Editing a nanobody against a Photobacterium protein

Our target is a Photobacterium protein containing a regulator of ribonuclease activity B domain, and the sequence here may be just one domain of it. The site spans helices, strands and loops, mixing hydrophobic side chains with many acidic ones.

The target sequence is: MKFPHDSDGEVLNRLYQDGFEFSLPTTIEFMVDFNSWPPPDKAIYALQSEFGALEFYQPEDDCLGYVLFTISDILSYELVINTQAKASDLAQEFDGVCEAWGVFIDPYTLN

The binder is a nanobody, which starts as: QVQLVESGGGLVQTGDSLRLSCAASGRTLIINAMGWFRQAPGKERELVAAITWSDGSTYYADFAKGRFTISRDNAKNMLYLRMSSLKPEDTAVYYCAAFRGPRGLGSYSPAKYWGQGTQVTVSS

The predicted pose of the binder on its target:
Amino acid sequence: MKFPHDSDGEVLNRLYQDGFEFSLPTTIEFMVDFNSWPPPDKAIYALQSEFGALEFYQPEDDCLGYVLFTISDILSYELVINTQAKASDLAQEFDGVCEAWGVFIDPYTLN
Amino acid sequence: QVQLVESGGGLVQTGDSLRLSCAASGRTLIINAMGWFRQAPGKERELVAAITWSDGSTYYADFAKGRFTISRDNAKNMLYLRMSSLKPEDTAVYYCAAFRGPRGLGSYSPAKYWGQGTQVTVSS
């Protein structure tokens, strides 16, 4: 597989090189950072309506608070780009942005 | 905003050692990991090594195993790359990067914050 040469594509390329199985669904975590905490109810409702259940992580020290949601699906470049863009569109008027995501891979299941 | 500043690059001879440093500041976001990338002229940027925030586990590209050591000083917000047995093919601009993803997860999250790079040149 070949992925675009940006930060998101680089992650997918590393997963490919490390033997990640792209043909099976996986849990993908997305984080929406907010410069103001807590997010207003309108932001929460919009994100819940689009992505389902949310986890809330309040600011700690000088670190921003964030909202986490998950998608269980086939991991692809288009999925991560579109999800970040949609979450950011929903959050931007409330000073939120989605530019962070990740997958957890149990080291016992990679070879 | 995380700000990253690399230092320690330079011109060295084949077989030499060199230590790169990266000063991180602006702790307004939780980062998942930090790492080093490199880019030689005309080549794609490639990951050299990474270290996770939560447990200090490390990753090394095949070309770096046995020759390079990544480490972090959390108290000083410093990231290091010790390079030994340097070869001309290690010539590149080396970039410090910070990955943004959920705390405590593996190293598979995007590198969203980058330094400006430090040149390493290894002569024959």
């Amino acid at each position: 597989m070949k992925f675009p040469h940006d930060s998101d594509g680089e992650v997918l390329n590393r997963l490919y090189q490390d033997g990640f199985e792209f043909s099976l669904p996986t849990t993908i975590e997305f984080m929406v950072d907010f410069n103001s905490w807590p997010p207003p109810d309108k932001a929460i409702y919009a994100l819940q309506s689009e992505f389902g259940a949310l986890e809330f992580y309040q600011p700690e020290d000088d670190c921003l608070g964030y909202v986490l949601f998950t998608i269980s699906d086939i991991l692809s470049y288009e999925l991560v780009i579109n999800t970040q863009a949609k979450a950011s569109d929903l959050a931007q008027e409330f000073d939120g942005v989605c530019e962070a995501w990740g997958v957890f891979i149990d080291p016992y299941t990679l070879n | 905003q995380v700000q990253l500043v690399e230092s320690g690059g330079g011109l060295v001879q084949t077989g030499d050692s060199l230590r790169l440093s990266c000063a991180a500041s602006g702790r307004t976001l939780i980062i998942n990991a930090m790492g080093w990338f490199r880019q030689a002229p005309g080549k794609e940027r490639e990951l050299v090594a990474a270290i996770t925030w939560s447990d200090g586990s490390t990753y090394y590209a095949d070309f770096a195993k046995g020759r390079f050591t990544i480490s972090r000083d959390n108290a000083k917000n410093m990231l290091y790359l010790r390079m030994s047995s340097l070869k001309p093919e290690d010539t590149a601009v080396y970039y410090c990067a910070a990955f943004r993803g959920p705390r405590g997860l593996g190293s598979y999250s995007p590198a969203k914050y980058w330094g400006q790079g430090t040149q390493v040149t290894v002569s024959s």

All structures and binding outcomes here are computed predictions rather than measurements. Residues are numbered sequentially along each chain, without an antibody numbering scheme.

At the start, the nanobody meets the target mainly through its third binding loop, CDR3, with help from CDR1 and the framework. We compare each mutant with the baseline, the best design so far, and keep its edits only if it ranks higher.

We begin in CDR3 with Tyr108 to Lys, which scores far below the baseline. The tyrosine lies against the target's Arg14, Leu15, Asp18, Ile105 and Leu110, hydrogen bonds to Asp18, and pairs its backbone with that of Val103. The mutant cannot be placed reliably on the target. Lysine could in principle pair with aspartate, but a flexible, charged chain is probably a poor substitute for that broad ring.

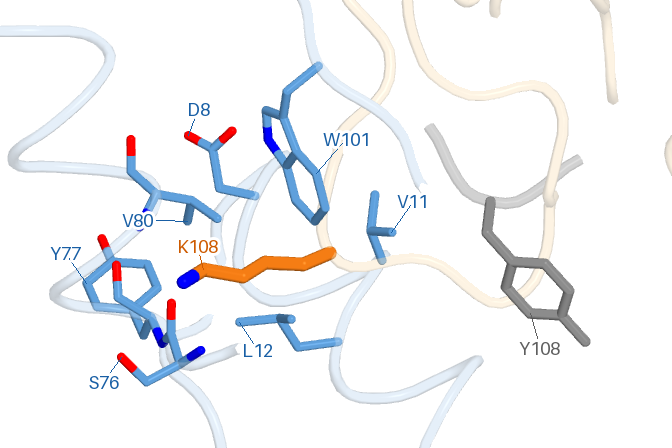
Tyr108 to Lys laid onto the baseline pose, with the old side chain gray, the new one orange, and target residues including Asp8, Val11 and Trp101 blue. In every panel, a dashed line is a polar contact in that particular model; only those that persist from model to model count as bonds in the text.

Pro110 to Gly, in the same loop, also ranks far lower. Proline nestles against the target's Ser7, Val11 and Trp101, whereas the glycine mutant has no dependable pose. Glycine likely gives up both a nonpolar contact and a restraint on the loop's shape.

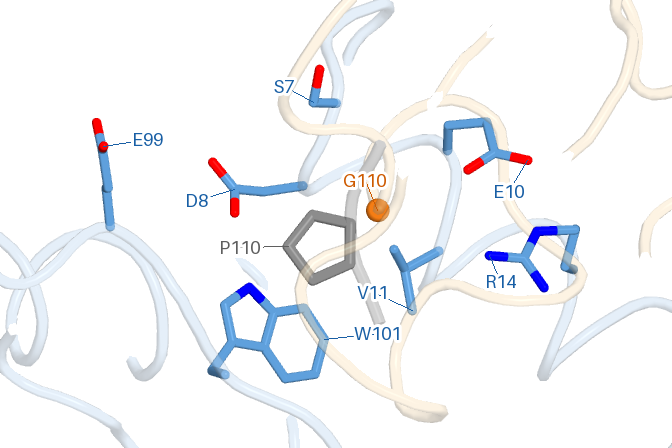
Pro110 to Gly overlaid on the baseline pose, near target Ser7, Val11 and Trp101.

Next, Arg27 to Tyr in CDR1 comes with Pro110 to Tyr, and the calculation strongly disfavors the pair. Arg27 only grazes the target's Asp62, and the new contacts are uncertain. Tyrosine may be too large for proline's niche, though we cannot separate the two edits.

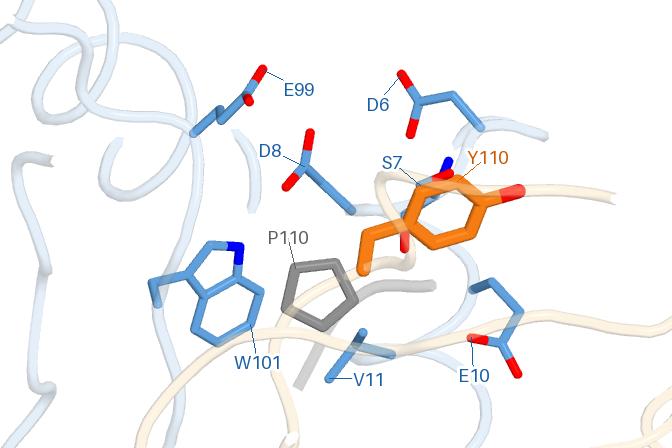
Pro110 to Tyr overlaid on the baseline pose, with target Ser7, Val11 and Trp101.

Combining Ser107 to Gly with Pro110 to Met puts the mutant far below the baseline. Ser107, also in CDR3, hydrogen bonds through its backbone to the target's Arg14. Glycine could keep such a bond, but no trustworthy complex emerges. Methionine preserves proline's nonpolar character without its ring, so together these edits may loosen the loop too much.

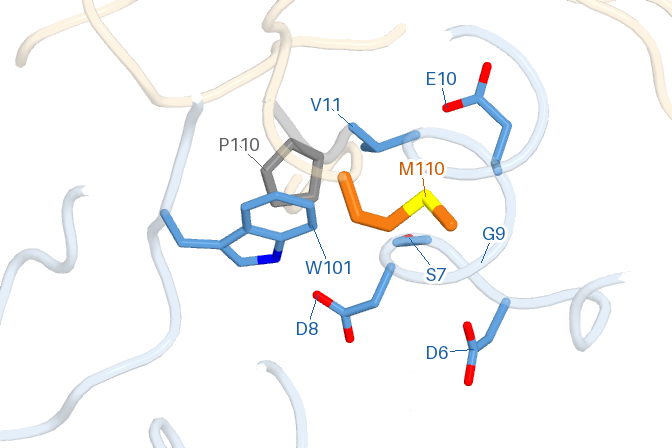
Pro110 to Met laid onto the baseline pose, beside target Ser7, Val11 and Trp101.

Gly106 to Ile ranks lower. This CDR3 glycine just brushes the target's Phe104, and the isoleucine's position is unresolved. A hydrophobic group beside phenylalanine sounds attractive, but the loop may need glycine's small size or backbone freedom.

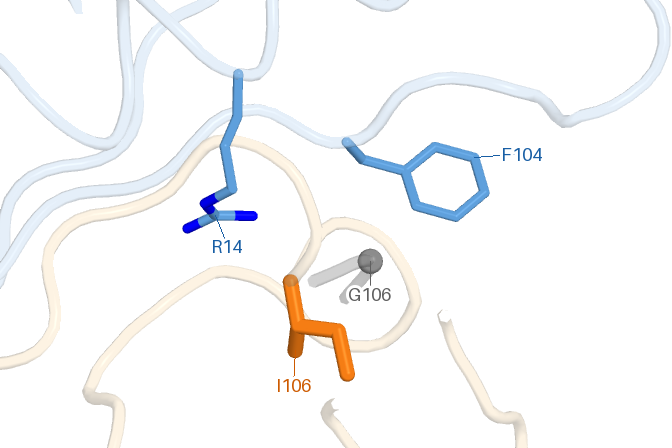
Gly106 to Ile overlaid on the baseline pose, with target Arg14 and Phe104.

Tyr108 to Ser is heavily disfavored by the calculation. Its placement is unreliable, but we can reason from what is removed. Serine keeps a hydroxyl on a much shorter side chain, which probably cannot cover the target's Leu15 and Ile105 or reach Asp18 as tyrosine does.

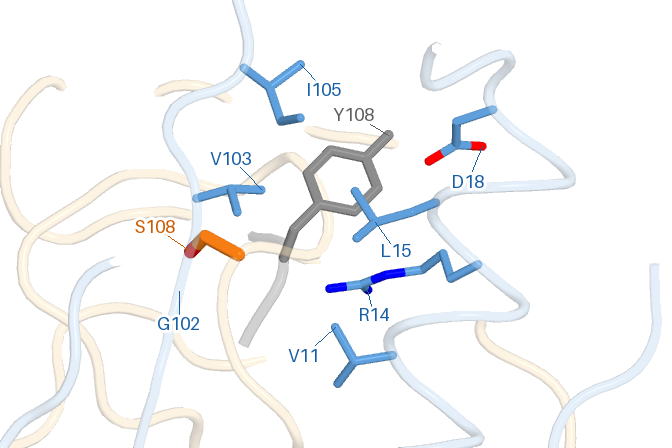
Tyr108 to Ser, with target Arg14, Leu15, Asp18 and Ile105.

With Ala111 to Leu, the design scores below the baseline. Alanine at this CDR3 position makes a backbone hydrogen bond to the target's Ser7. The mutant's contacts are unclear, though leucine's extra length may hinder that close approach.

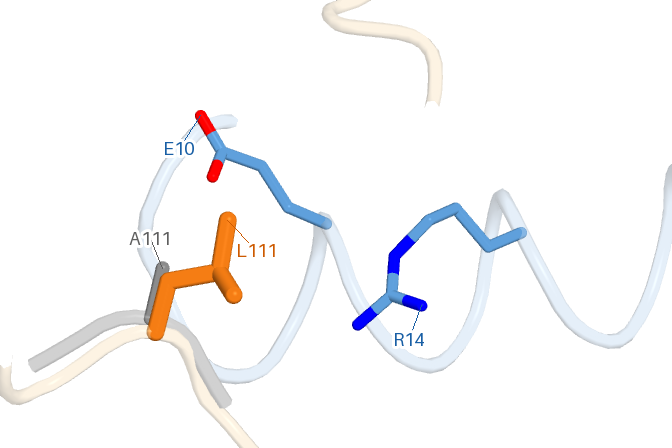
Ala111 to Leu, with target Glu10 and Arg14.

Leu105 to Asp ranks much lower. In the baseline, this CDR3 leucine rests against the target's Phe104, while the mutant finds no convincing arrangement. Aspartate is costly to strip of water, so it is presumably a poor partner for that nonpolar ring.

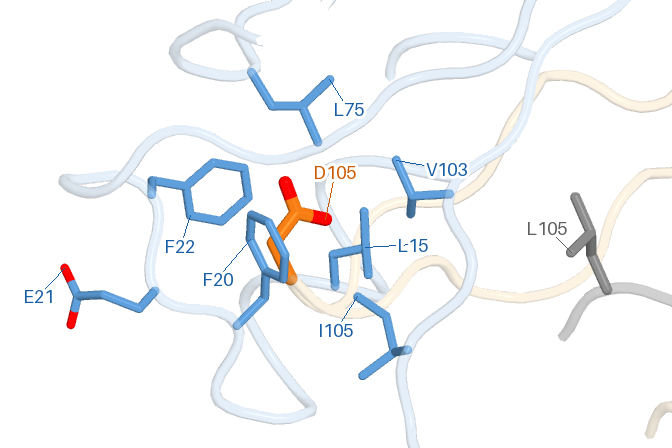
Leu105 to Asp laid onto the baseline pose, with target Leu15, Phe20, Val103 and Ile105.

Now take Pro110 to Asp with Tyr113 to Phe, a mutant that scores far below the baseline. Tyr113, at the end of CDR3, has only a glancing contact with the target's Glu99, and neither new residue can be located with confidence. A charge beside the target's Val11 and Trp101 is a plausible problem, although the lost hydroxyl could contribute.

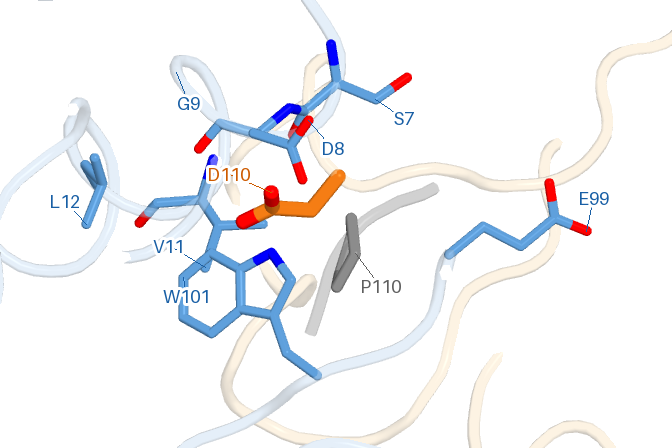
Pro110 to Asp overlaid on the baseline pose, near target Asp8, Val11 and Trp101.

Arg100 to Leu together with Ser107 to Gly ranks lower. Arg100, in CDR3, forms a salt bridge with the target's Asp33 and leans on its Ala100. The mutant's pose is uncertain. Leucine cannot make that bridge, but added flexibility at position 107 may share the blame.

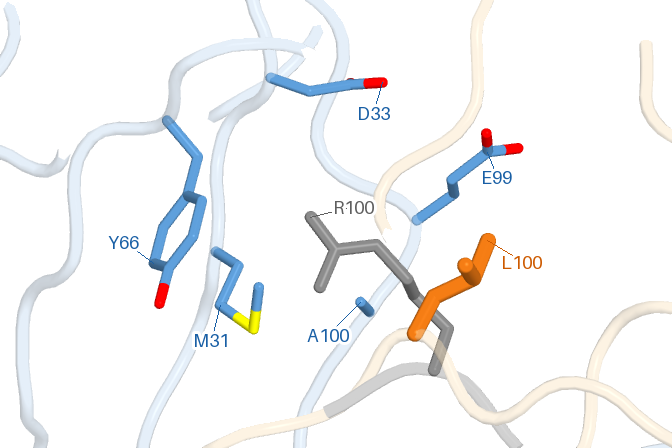
Arg100 to Leu, with target Met31, Asp33 and Ala100.

The calculation strongly disfavors Pro110 to Glu on its own. Proline's fit against the target's Ser7, Val11 and Trp101 gives way to an ill-defined complex. Taken with the other replacements, this suggests that the position suits a compact, rigid, nonpolar ring.

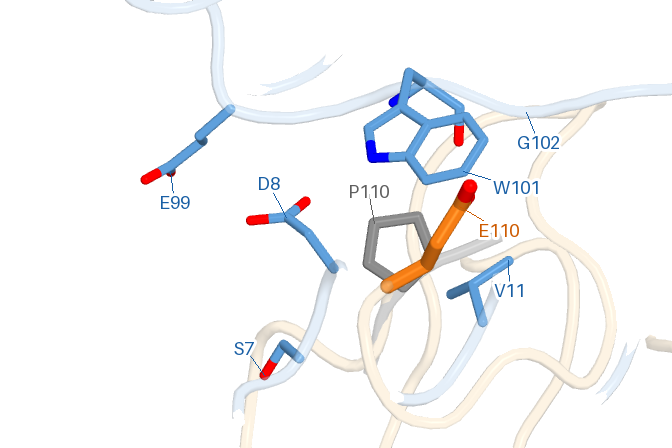
Pro110 to Glu laid onto the baseline pose, with target Ser7, Val11, Glu99 and Trp101.

Tyr108 to Phe removes only a hydroxyl, and it ranks far lower. The ring remains, but the side-chain hydrogen bond to the target's Asp18 becomes impossible, and the nanobody is no longer reliably positioned. Since neither serine nor lysine substitutes either, the likely requirement is ring and hydroxyl together. Our baseline is still the starting design.

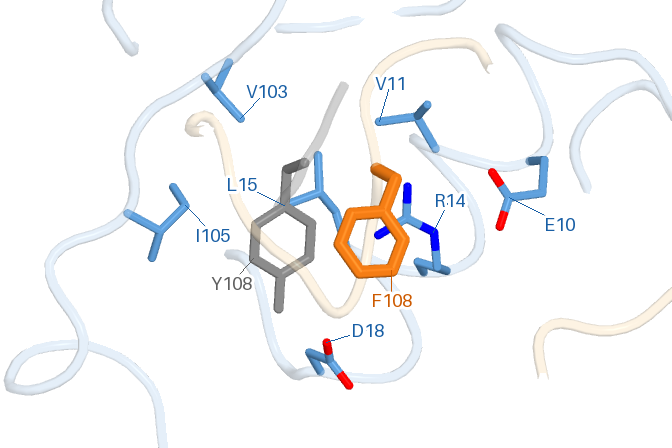
Tyr108 to Phe overlaid on the baseline pose, with target Arg14, Leu15, Asp18 and Ile105.

Now we pair Ile30 to Ser in CDR1 with Ser107 to Phe, and this mutant scores above the baseline. Where Ile30 lies against the target's Cys63, Ser30 meets its Met31 and hydrogen bonds to its Asp33. Phe107 keeps the backbone bond to the target's Arg14, although the binder's Tyr108 loses its packing against that arginine. A hydroxyl suits the acidic Asp33, but either edit could be responsible. Both go into the new baseline.

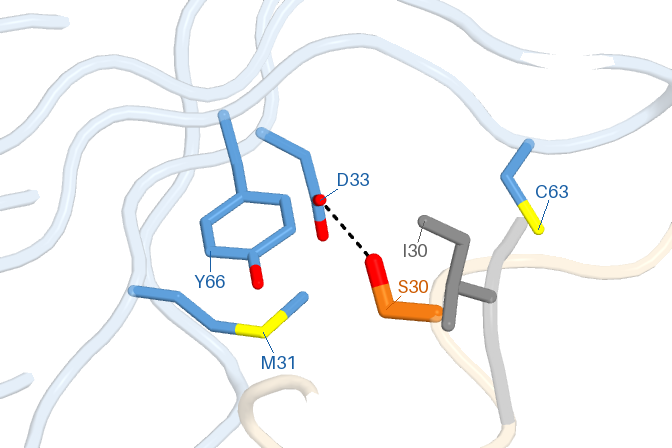
Ile30 to Ser, with target Met31, Asp33, Cys63 and Tyr66.

On that background, Ala111 to Val is favored by the calculation. Alanine in this baseline only skims the target's Serine 7, and valine does the same, so direct contact does not explain the gain. Next door, the binder's Lys112 gains a salt bridge to the target's Glu99. Perhaps short, branched valine shapes the loop in a way the longer leucine does not, though they are tested on different backgrounds. We carry Val111 forward.

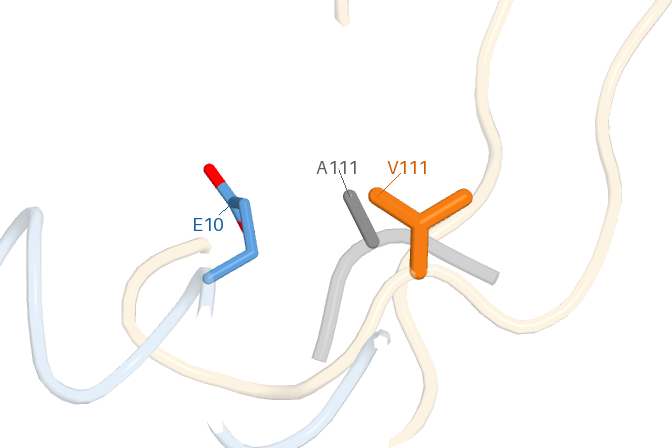
Ala111 to Val, with target Glu10.

Leu29 to Phe in CDR1, combined with Ser109 to Asp in CDR3, ranks far lower. Phe29 still lies against the target's Leu64. Position 109 exchanges serine's hydrogen bond to the backbone of the target's Trp101 for a bond from its own backbone to Arg14. Binder residues 106 and 107 gain contacts along target Gly102, Val103 and Ile105, but the binder's Pro102 loses target Glu29 and Trp101, and framework Leu47 loses target Arg14. Aspartate's side chain cannot donate serine's hydrogen bond and may shift the loop, though its effect is not isolated. Neither edit is kept.

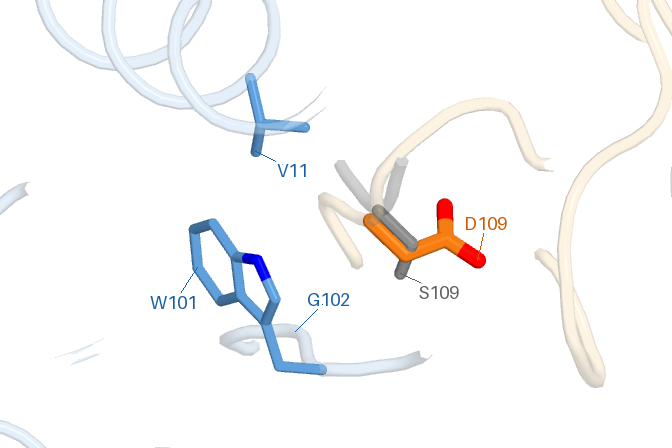
Ser109 to Asp, with target Val11, Trp101 and Gly102.

Asn32 to Arg, in CDR1, scores below the baseline. Asparagine has no consistent target partner, while arginine reaches the target's Met31 and Tyr66 and forms a salt bridge with Asp33. The binder's Leu29 and Phe37 gain contacts too, but Leu47 parts from target Arg14, and Ser109 loses its bond to target Trp101. Those losses may outweigh the gains, or the new arginine may compete with the binder's Arg100 for Asp33. We keep Asn32.

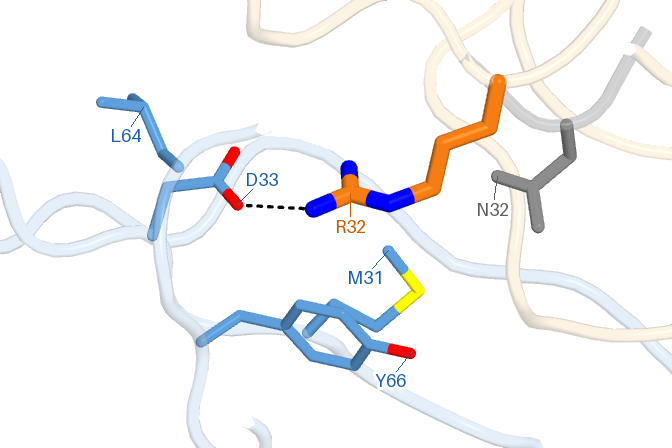
Asn32 to Arg, with target Met31, Asp33, Leu64 and Tyr66.

Gly101 to Ile, in CDR3, ranks higher. Glycine lightly contacts the target's Met31, Ala100 and Trp101, and isoleucine merely grazes Met31, so local packing offers little explanation. Elsewhere, the binder's Arg27 gains a hydrogen bond to target Asn35, and its Leu29 gains contact with target Asp62 and a backbone pairing with Leu64. Binder Leu47 and Tyr108 lose contact with target Arg14 and Leu110, respectively. Isoleucine may stiffen CDR3 and help seat CDR1, and the edit stays.

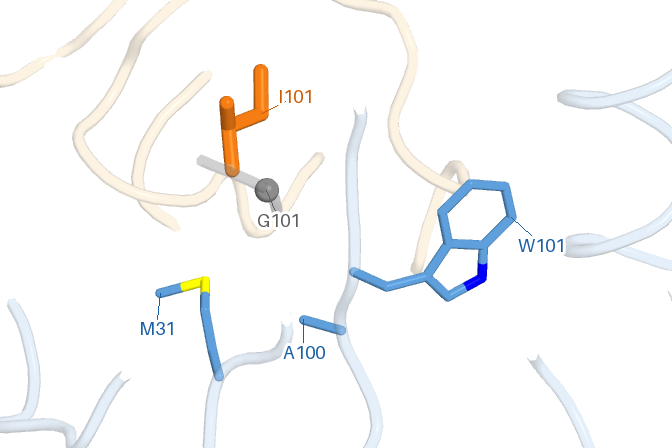
Gly101 to Ile, with target Met31, Ala100 and Trp101.

That mutant is the best design overall. It carries Ile30 to Ser, Gly101 to Ile, Ser107 to Phe and Ala111 to Val, ranks far higher than the start, and has a confidently predicted interface.

Its sequence is: QVQLVESGGGLVQTGDSLRLSCAASGRTLSINAMGWFRQAPGKERELVAAITWSDGSTYYADFAKGRFTISRDNAKNMLYLRMSSLKPEDTAVYYCAAFRIPRGLGFYSPVKYWGQGTQVTVSS

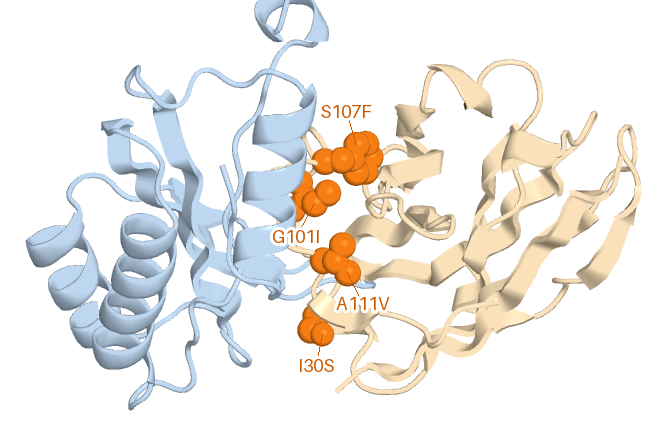
The whole final complex, with the target pale blue, the binder pale orange, and side chains that differ from the start as orange spheres.

So what does this target want? The predictions favor an interface carried by CDR3, with tyrosine at 108 offering a ring to the target's Leu15 and Ile105 and a hydroxyl to Asp18, and proline at 110 against the target's Val11 and Trp101. They also favor keeping leucine at 105 and glycine at 106. With less direct evidence, they support a hydrogen bond donor at 109, proline at 102, and positive charges facing acids: binder Arg100 to target Asp33, Arg103 to Glu29 and Glu55, and Lys112 to Glu99. In CDR1, Leu29 lies along the target's loop at Asp62 to Leu64.

Around that core, the predictions favor branched hydrophobic residues, isoleucine at 101 and valine at 111, along with Ser30 and Phe107 as a pair. They argue against replacing Tyr108 or Pro110, and against aspartate at 105, leucine at 111, arginine at 32, and Phe29 combined with Asp109. A new contact, even a salt bridge, is not enough to ensure better predicted binding.